How a nanobody meets a mixed loop-and-strand surface on an L,D-TPase domain

The surface that the binder covers belongs to the L,D-TPase catalytic domain-containing protein from Acidithiobacillus. It is made mostly of loops, with some strand, and it mixes greasy, aromatic, acidic and basic side chains. The binder is a nanobody of 125 residues. Every structure here is modelled and every verdict on binding comes from a predicted interface score; nothing has been measured.

Target sequence: MLFGALDFLATNSGKWILHSLTNTGVPGANTPNGTWAVYARFPSTRMTGCFPHGECYNDPDVRFVNYFWDGRAVHYFPRLAYGFRQSNGCVELPLKAAQRAYGMIHIGTPVTVMP
Starting nanobody: QVQLQESGGGLVQAGGSLRLSCAASGRGGRIGDAGWFRQAPGKEREFVATIIWSTGSTYYTDSVKGRFTISRDNAKNTVYLQMNSLKPDDTAVYYCAARPSYSDRVDRHNGEIYWGQGTQVTVSS

The two are predicted to dock like this:
Amino acid sequence: MLFGALDFLATNSGKWILHSLTNTGVPGANTPNGTWAVYARFPSTRMTGCFPHGECYNDPDVRFVNYFWDGRAVHYFPRLAYGFRQSNGCVELPLKAAQRAYGMIHIGTPVTVMP
Amino acid sequence: QVQLQESGGGLVQAGGSLRLSCAASGRGGRIGDAGWFRQAPGKEREFVATIIWSTGSTYYTDSVKGRFTISRDNAKNTVYLQMNSLKPDDTAVYYCAARPSYSDRVDRHNGEIYWGQGTQVTVSS
Repeated sequence: MLFGALDFLATNSGKWILHSLTNTGVPGANTPNGTWAVYARFPSTRMTGCFPHGECYNDPDVRFVNYFWDGRAVHYFPRLAYGFRQSNGCVELPLKAAQRAYGMIHIGTPVTVMP
Repeated sequence: QVQLQESGGGLVQAGGSLRLSCAASGRGGRIGDAGWFRQAPGKEREFVATIIWSTGSTYYTDSVKGRFTISRDNAKNTVYLQMNSLKPDDTAVYYCAARPSYSDRVDRHNGEIYWGQGTQVTVSS
């Protein structure tokens, strides 16, 4: 089970096995609260989109990707700081946490997003 | 390949203001995000503020909110930290940091951070 708004927590049978700060969606591109099942996983994929205020991106080779809702994913993305609403809706993790999370997650793993 | 040069540090009385500058030069792609960290004697380096280059969005550690403002000048490849209402607890070496844009990097290095050499800020009581 995954749990986080600005903290990413991975658990197994109620035991915490991974904790990391994370980034979630900016206002206008919220990471949706709720529990969602991972439906697609990629070691690497291209991500494209536009932020609510019009800045657009085309990011090749986004790594350790676990999609859980309508194009939102838990994935690696490099940032100077985590713990903020910085993304276009995805849950962004630092490299080591993203790699560990990718190894733990499978299709059907629940992802719980809390306010 | 990218050089970050901080300036604007110094000694100031409590309640005063300083403006730090950090100019990026040398070979590199576009800036993806930039920011400021600080390290006080006997403490670990801590996050102060960051700015996302493409959106201009800013984020701050709680202890500096309302007192510090990060900003950027795209034309000069420069990031600034305006520090108002300074307290003795703000005394530290301040480091500029930058990360290349993920979209614009030819070599796509994982999370490489470029650091400045630091500038001392001392706030006297």

Residues are numbered sequentially along each chain. On the target, the loop from F77 to Q86 supplies P78, R79, L80, F84 and R85, while D59, P60, D61, V62 and R63 form a second, more charged stretch. In the starting nanobody, D33 (CDR1) reaches L80; Y59 (CDR2) covers F84, R85 and Q86; and in CDR3, R99 lies on P78, R79 and L80, Y102 spans D59, D61, V62, F77 and P78, and R108 forms a salt bridge with D61. Each step below tests a change on the best design so far, the incumbent.

Step 1. D33 in CDR1 packs on the target's L80 and its side chain hydrogen-bonds to that residue's backbone. What does the substitution D33L do?

Result: It is predicted to be strongly deleterious, and the incumbent stays. The model gives L33 no reliable placement, so no new contacts can be read. Leucine has neither the charge nor the hydrogen-bonding ability of aspartate, a likely reason for the loss.

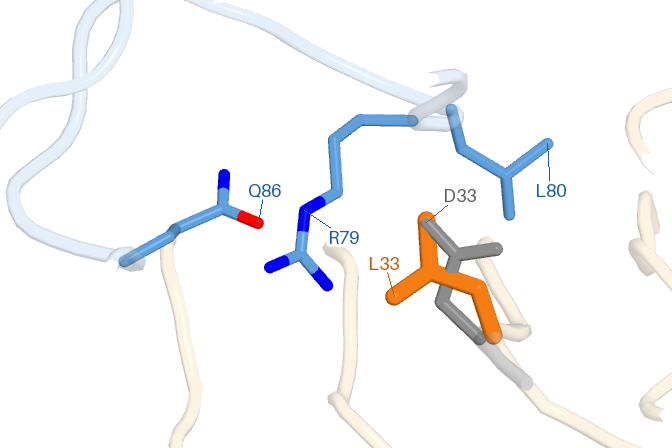
The substitution D33L laid onto the earlier design's pose, with the old side chain in gray, the new one in orange and the target's R79, L80 and Q86 in blue. These views use one predicted model apiece and draw its polar contacts as dashes; the description keeps to bonds found in a majority of the models.

Step 2. Two CDR2 residues change together, T50Y + I52D. T50 only grazes the target's L80 and A81, and I52 only grazes R79 and Q86. Does the pair help?

Result: The pair is predicted to bind worse, so neither substitution is kept. Y50 now packs on L80 and F84, but D52 finds no steady partner and the whole pose shifts. D33 loses its bond to L80, and binder R99 sits close to target R79, where like charges repel. The bulk of Y50 may drive the shift, though the pair cannot show this.

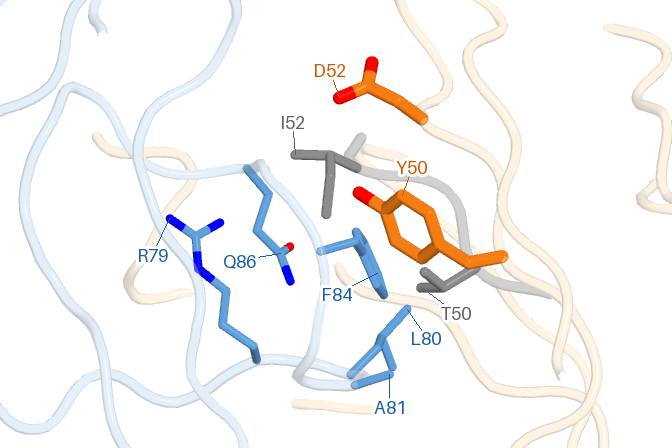
The pair T50Y + I52D beside the target's R79, L80, A81, F84 and Q86.

Step 3. Now I52D is made alone, with T50 left in place. I52 still makes only light contact with R79 and Q86. What is the effect?

Result: The predicted effect is positive, and I52D is carried forward. D52 forms a salt bridge with the target's R79. An acidic side chain facing a basic one is a natural explanation, where isoleucine could offer only grease.

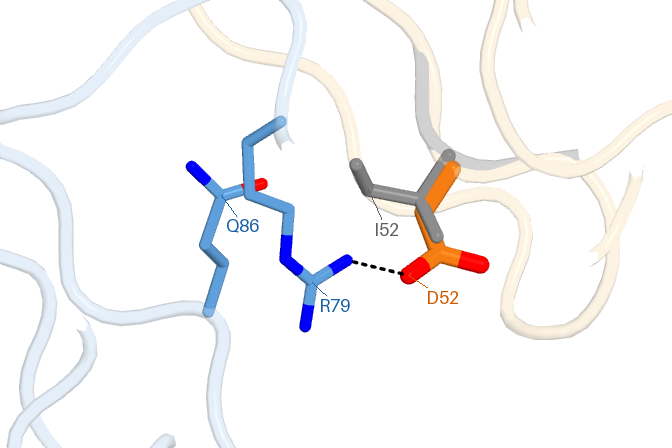
The substitution I52D beside the target's R79 and Q86.

Step 4. G32 in CDR1 has no steady contact with the target. Is G32L tolerated there?

Result: By the score it is inferior, and the incumbent remains. L32 touches nothing on the target either, yet the pose shifts and Y102 loses its packing on D59 and D61 and its bond to the backbone of D61. The larger side chain probably disturbs the binder's own loops.

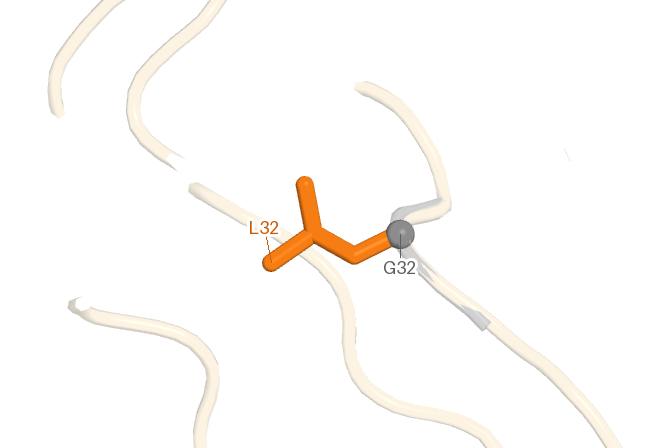
The substitution G32L, with no target residue close enough to be drawn.

Step 5. D33 still holds the backbone of L80 through its side chain. What if its charge is reversed, D33K?

Result: This substitution is predicted to be strongly deleterious and is dropped. As with leucine, the model finds no reliable placement. Lysine would bring a positive charge near the target's R79, which plausibly counts against it.

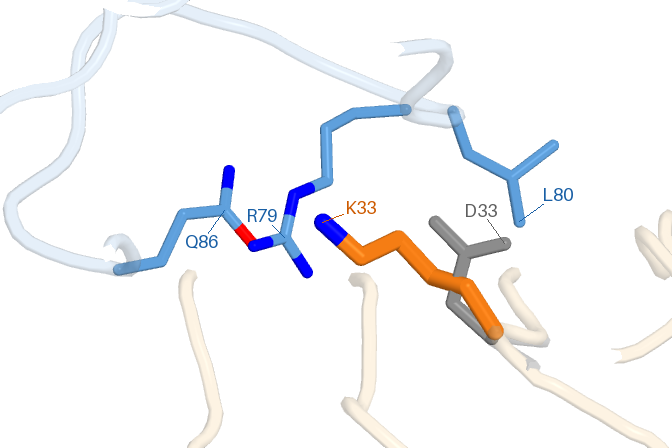
The substitution D33K laid onto the earlier design's pose, near the target's R79, L80 and Q86.

Step 6. Two CDR3 residues change, S103N + R105A. The side chain of S103 hydrogen-bonds to the target's D59, and R105 only brushes P60. What follows?

Result: The pair is predicted to be neutral, and it is not adopted. N103 bonds to the backbone of N58 instead, while A105 has no steady contact. Y102 gains P60 but loses D61. One polar contact replaces another, which may be why the balance hardly moves.

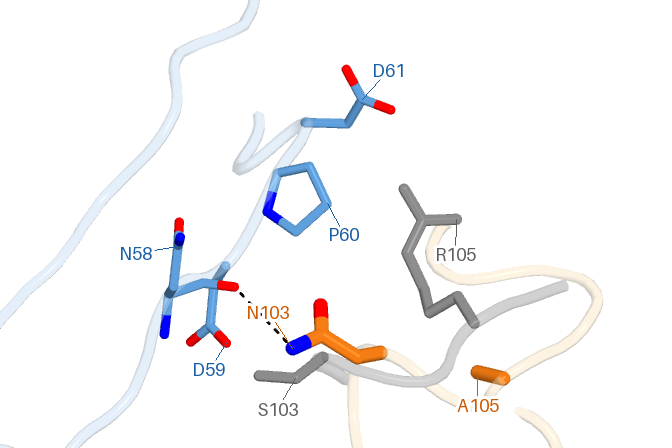
The pair S103N + R105A beside the target's N58, D59, P60 and D61.

Step 7. Y59 in CDR2 packs on F84, R85 and Q86 and bonds to the backbone of R85; N110 in CDR3 lightly touches R63 and Y76. What does Y59K + N110R do?

Result: The pair is much inferior by the score and is discarded. R110 does gain a salt bridge with the target's D61, but K59 keeps only F84. A positive lysine near R85 is a poor match in charge, though the two substitutions are not separated here.

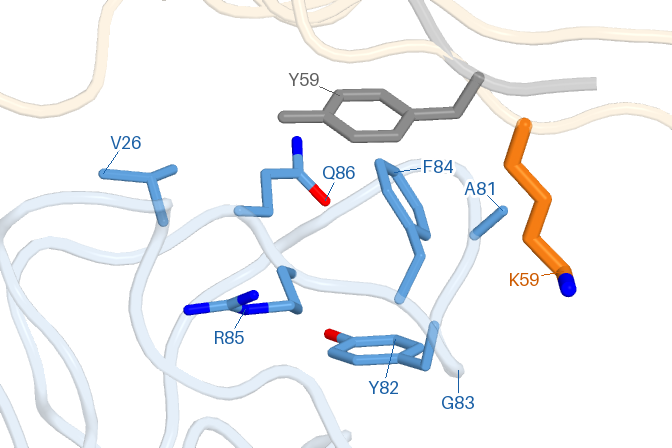
The substitution Y59K, from the pair with N110R, beside the target's V26, A81, Y82, G83, F84, R85 and Q86.

Step 8. R99 in CDR3 packs along P78, R79 and L80. Can a large aromatic ring take over, R99W?

Result: No; the predicted effect is strongly negative, and R99 stays. W99 has no reliable placement in the model. Tryptophan is bulky and rigid where arginine is long and flexible, so it may simply not fit.

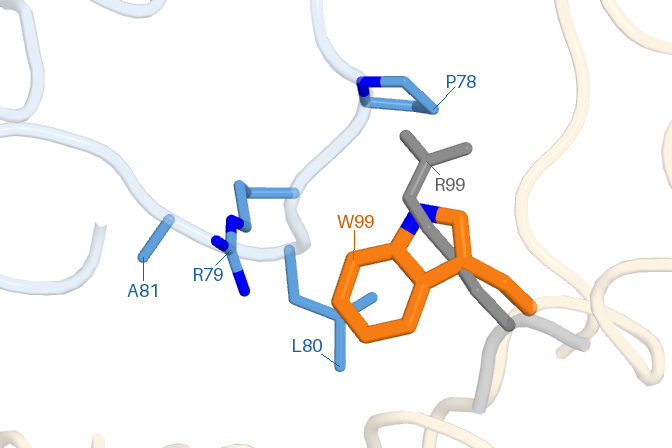
The substitution R99W laid onto the earlier design's pose, near the target's P78, R79, L80 and A81.

Step 9. Y102 in CDR3 packs on D59, D61, V62, F77 and P78, and its side chain bonds to the backbone of D61. How much does its hydroxyl matter, as tested by Y102F?

Result: Little, it seems: the substitution is predicted to be neutral, and the incumbent keeps Y102. F102 packs on the same five residues and loses only the hydrogen bond. The aromatic ring probably does most of the work.

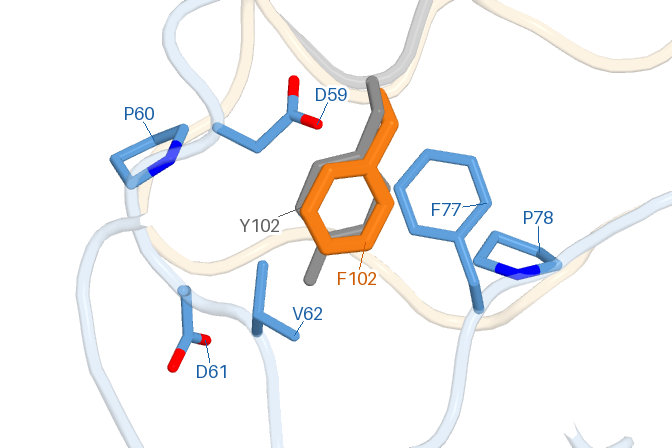
The substitution Y102F beside the target's D59, P60, D61, V62, F77 and P78.

Step 10. Y59 packs on F84, R85 and Q86 and bonds to the backbone of R85. What happens when its side chain is removed altogether, Y59G?

Result: The new design is predicted to bind better, and Y59G joins I52D in the incumbent. G59 itself scarcely touches F84. In its place T50 packs on F84, and the backbone of S57 bonds to Q86. Removing a bulky ring may let these neighbors settle closer.

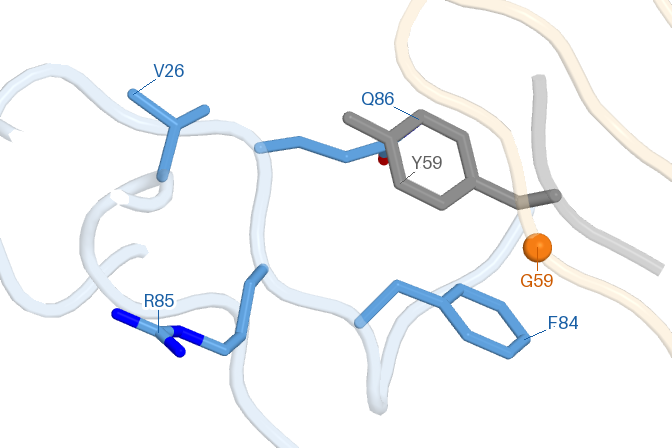
The substitution Y59G beside the target's V26, F84, R85 and Q86.

Step 11. D52 holds the target's R79 in a salt bridge. Will a small, uncharged polar residue do, D52S?

Result: It is predicted to be strongly deleterious, and D52 is retained. S52 only grazes R79 and Q86, and T55 loses its packing on E55. Without a negative charge, serine cannot replace the salt bridge, the likeliest reason for the drop.

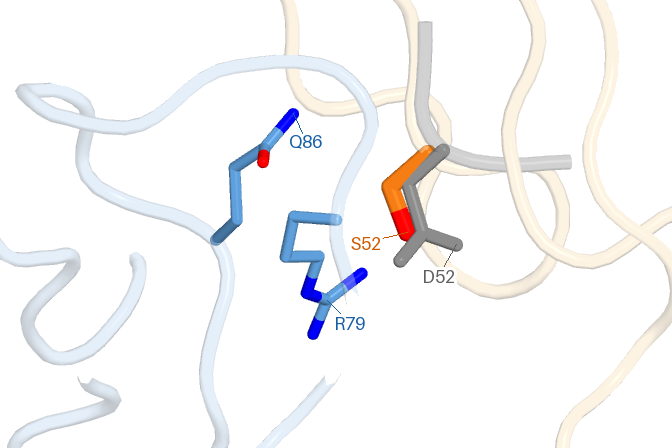
The substitution D52S beside the target's R79 and Q86.

Step 12. Here D52V + S103D are made together. D52 has its salt bridge with R79, and S103 now makes only light contact with P60. What is the result of the pair?

Result: By the score it is inferior, and nothing is carried forward. V52 packs on Q86 but gives up the salt bridge, and D103 lies against the target's D59, acid facing acid. Either change could hurt; the pair does not say which matters more.

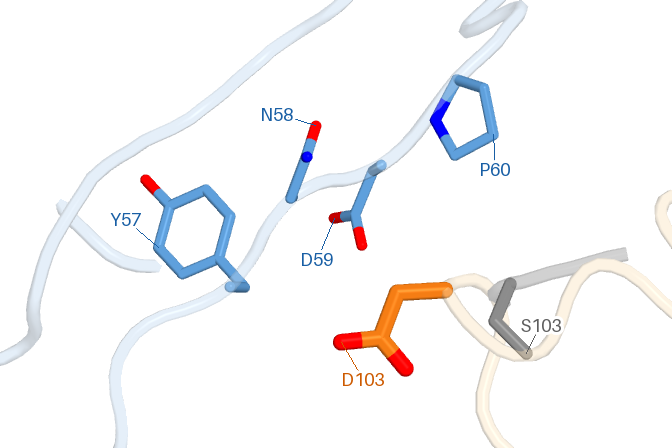
The substitution S103D, from the pair with D52V, beside the target's Y57, N58, D59 and P60.

Step 13. H109 in CDR3 packs on the target's R63. Is H109L any different?

Result: Hardly: the predicted effect is neutral, and H109 stays. L109 only grazes R63. The histidine's contact therefore seems to contribute little.

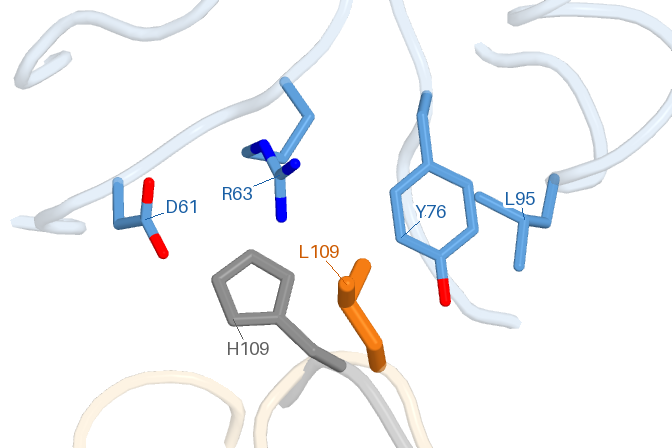
The substitution H109L beside the target's D61, R63, Y76 and L95.

Step 14. Two residues change, D33E + H109D. D33 packs on L80 and bonds to its backbone, and H109 packs on R63. What does this pair do?

Result: The pair is predicted to be beneficial, and both substitutions enter the incumbent. E33 keeps the bond to the backbone of L80 and also packs on R79; D109 packs on P78, and its backbone bonds to R63. Acidic residues near basic R79 and R63 make sense by charge, but the gain cannot be divided between them.

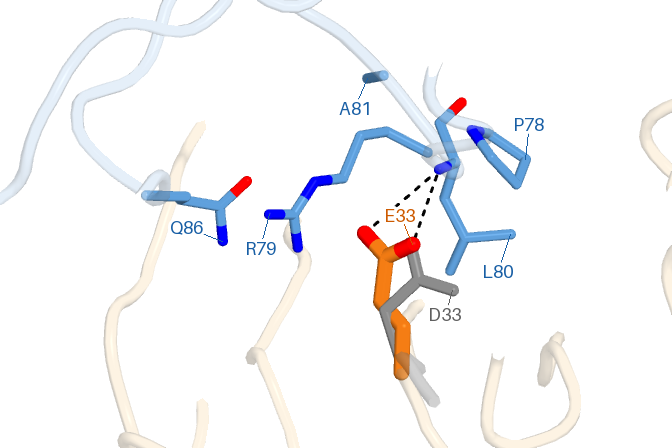
The substitution D33E, from the pair with H109D, beside the target's P78, R79, L80, A81 and Q86.

Step 15. T50 packs on F84, while D109 packs on P78 and bonds to R63 through its backbone. What does T50S + D109E change?

Result: The pair is predicted to bind much worse and is rejected. S50 packs on L80 rather than F84, E109 has no steady contact, and the bonds from S57 to Q86 and from N110 to R63 disappear. The longer glutamate may not fit where aspartate did, but the serine could share the blame.

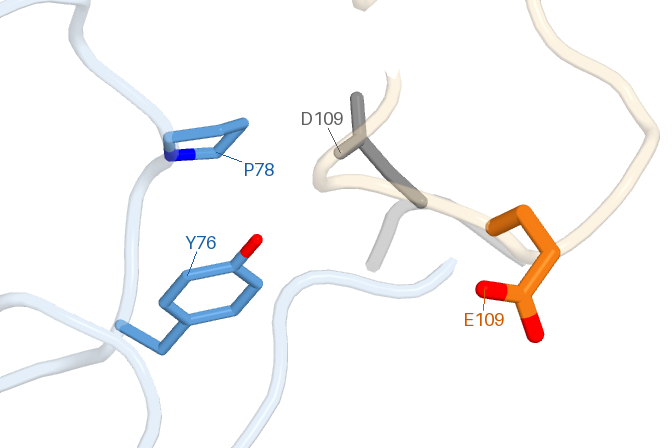
The substitution D109E, from the pair with T50S, beside the target's Y76 and P78.

Step 16. G35 in CDR1 lightly touches L80, and T55 in CDR2 packs on F51 and E55. Can the pair G35A + T55S be accommodated?

Result: The predicted effect is strongly negative, and the incumbent is unchanged. A35 packs on L80 and D109 gains a salt bridge with R63, but S55 loses E55, R99 loses R79, and Y102 loses P60. These small changes in size do not clearly explain so large a drop.

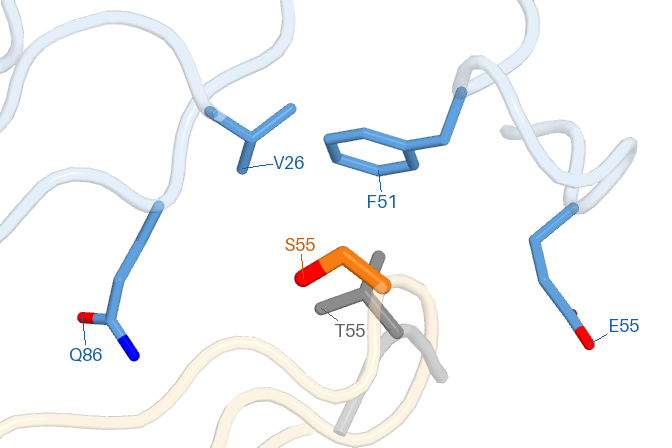
The substitution T55S, from the pair with G35A, beside the target's V26, F51, E55 and Q86.

Step 17. Y102 now packs on D59, P60, D61, V62, F77 and P78 and bonds to the backbones of P60 and D61. Does a larger aromatic serve as well, Y102W?

Result: It is inferior by the score, so Y102 remains. W102 keeps D59, F77 and P78 and the bond to P60, but loses its contacts with D61 and V62, and S103 loses its bonds to D59. The wider ring system is probably too large for this spot.

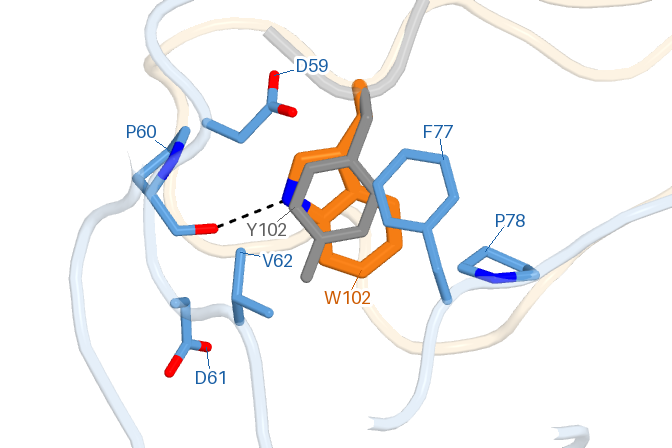
The substitution Y102W beside the target's D59, P60, D61, V62, F77 and P78.

Step 18. E33 packs on R79 and L80 and bonds to the backbone of L80. Is its charge needed, or will a neutral polar side chain do, E33N?

Result: The substitution is predicted to be strongly deleterious, and E33 stays. N33 still bonds to the backbones of P78 and L80, but its packing on R79 and L80 is gone. Hydrogen bonding alone does not seem enough; the missing negative charge is a likely factor.

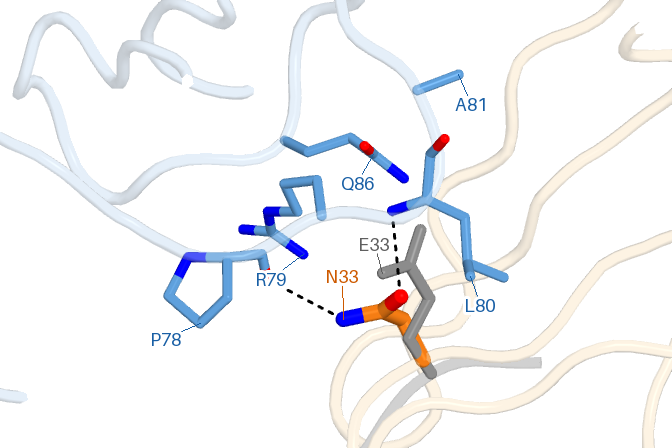
The substitution E33N beside the target's P78, R79, L80, A81 and Q86.

The best design overall is therefore the starting nanobody with I52D + Y59G + D33E + H109D, and it is predicted to bind far better than the start.

Final nanobody: QVQLQESGGGLVQAGGSLRLSCAASGRGGRIGEAGWFRQAPGKEREFVATIDWSTGSTGYTDSVKGRFTISRDNAKNTVYLQMNSLKPDDTAVYYCAARPSYSDRVDRDNGEIYWGQGTQVTVSS

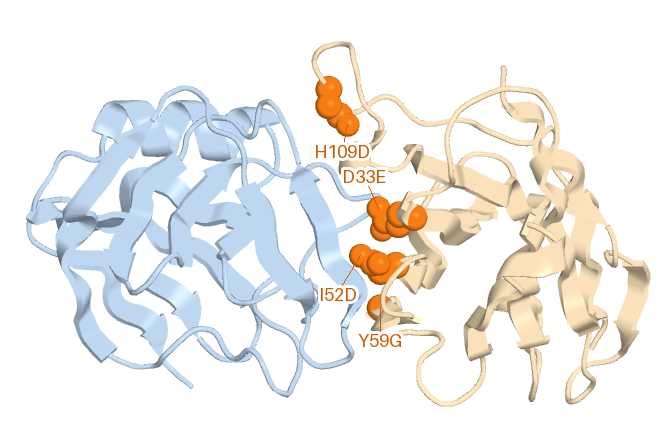
The whole final complex, with the target in pale blue, the binder in pale orange and the side chains that differ from the start as orange spheres.

What does this target want from a binder? The predictions favor acidic side chains facing R79. At position 52 aspartate does well alone, serine fails, and valine fails in a pair. At position 33 leucine, lysine and asparagine all fail; glutamate is favored over aspartate only in company with H109D. Position 102 wants a flat aromatic ring of moderate size over F77, P78 and the D59 to V62 stretch: tyrosine and phenylalanine score alike, tryptophan worse. Position 99 favors arginine over tryptophan along P78, R79 and L80, and R108 pairs with D61 in the final model, though no other residue is tried there.

Position 59 favors glycine, leaving F84 to T50 and Q86 to S57. Aspartate at 109 looks useful near R63, but it is tested only within a pair. The predictions advise against bulk at position 32, and probably against tyrosine at 50. They also suggest caution with an acid at 103, beside D59, and with even small changes at 35, 50 and 55, though those come only from pairs.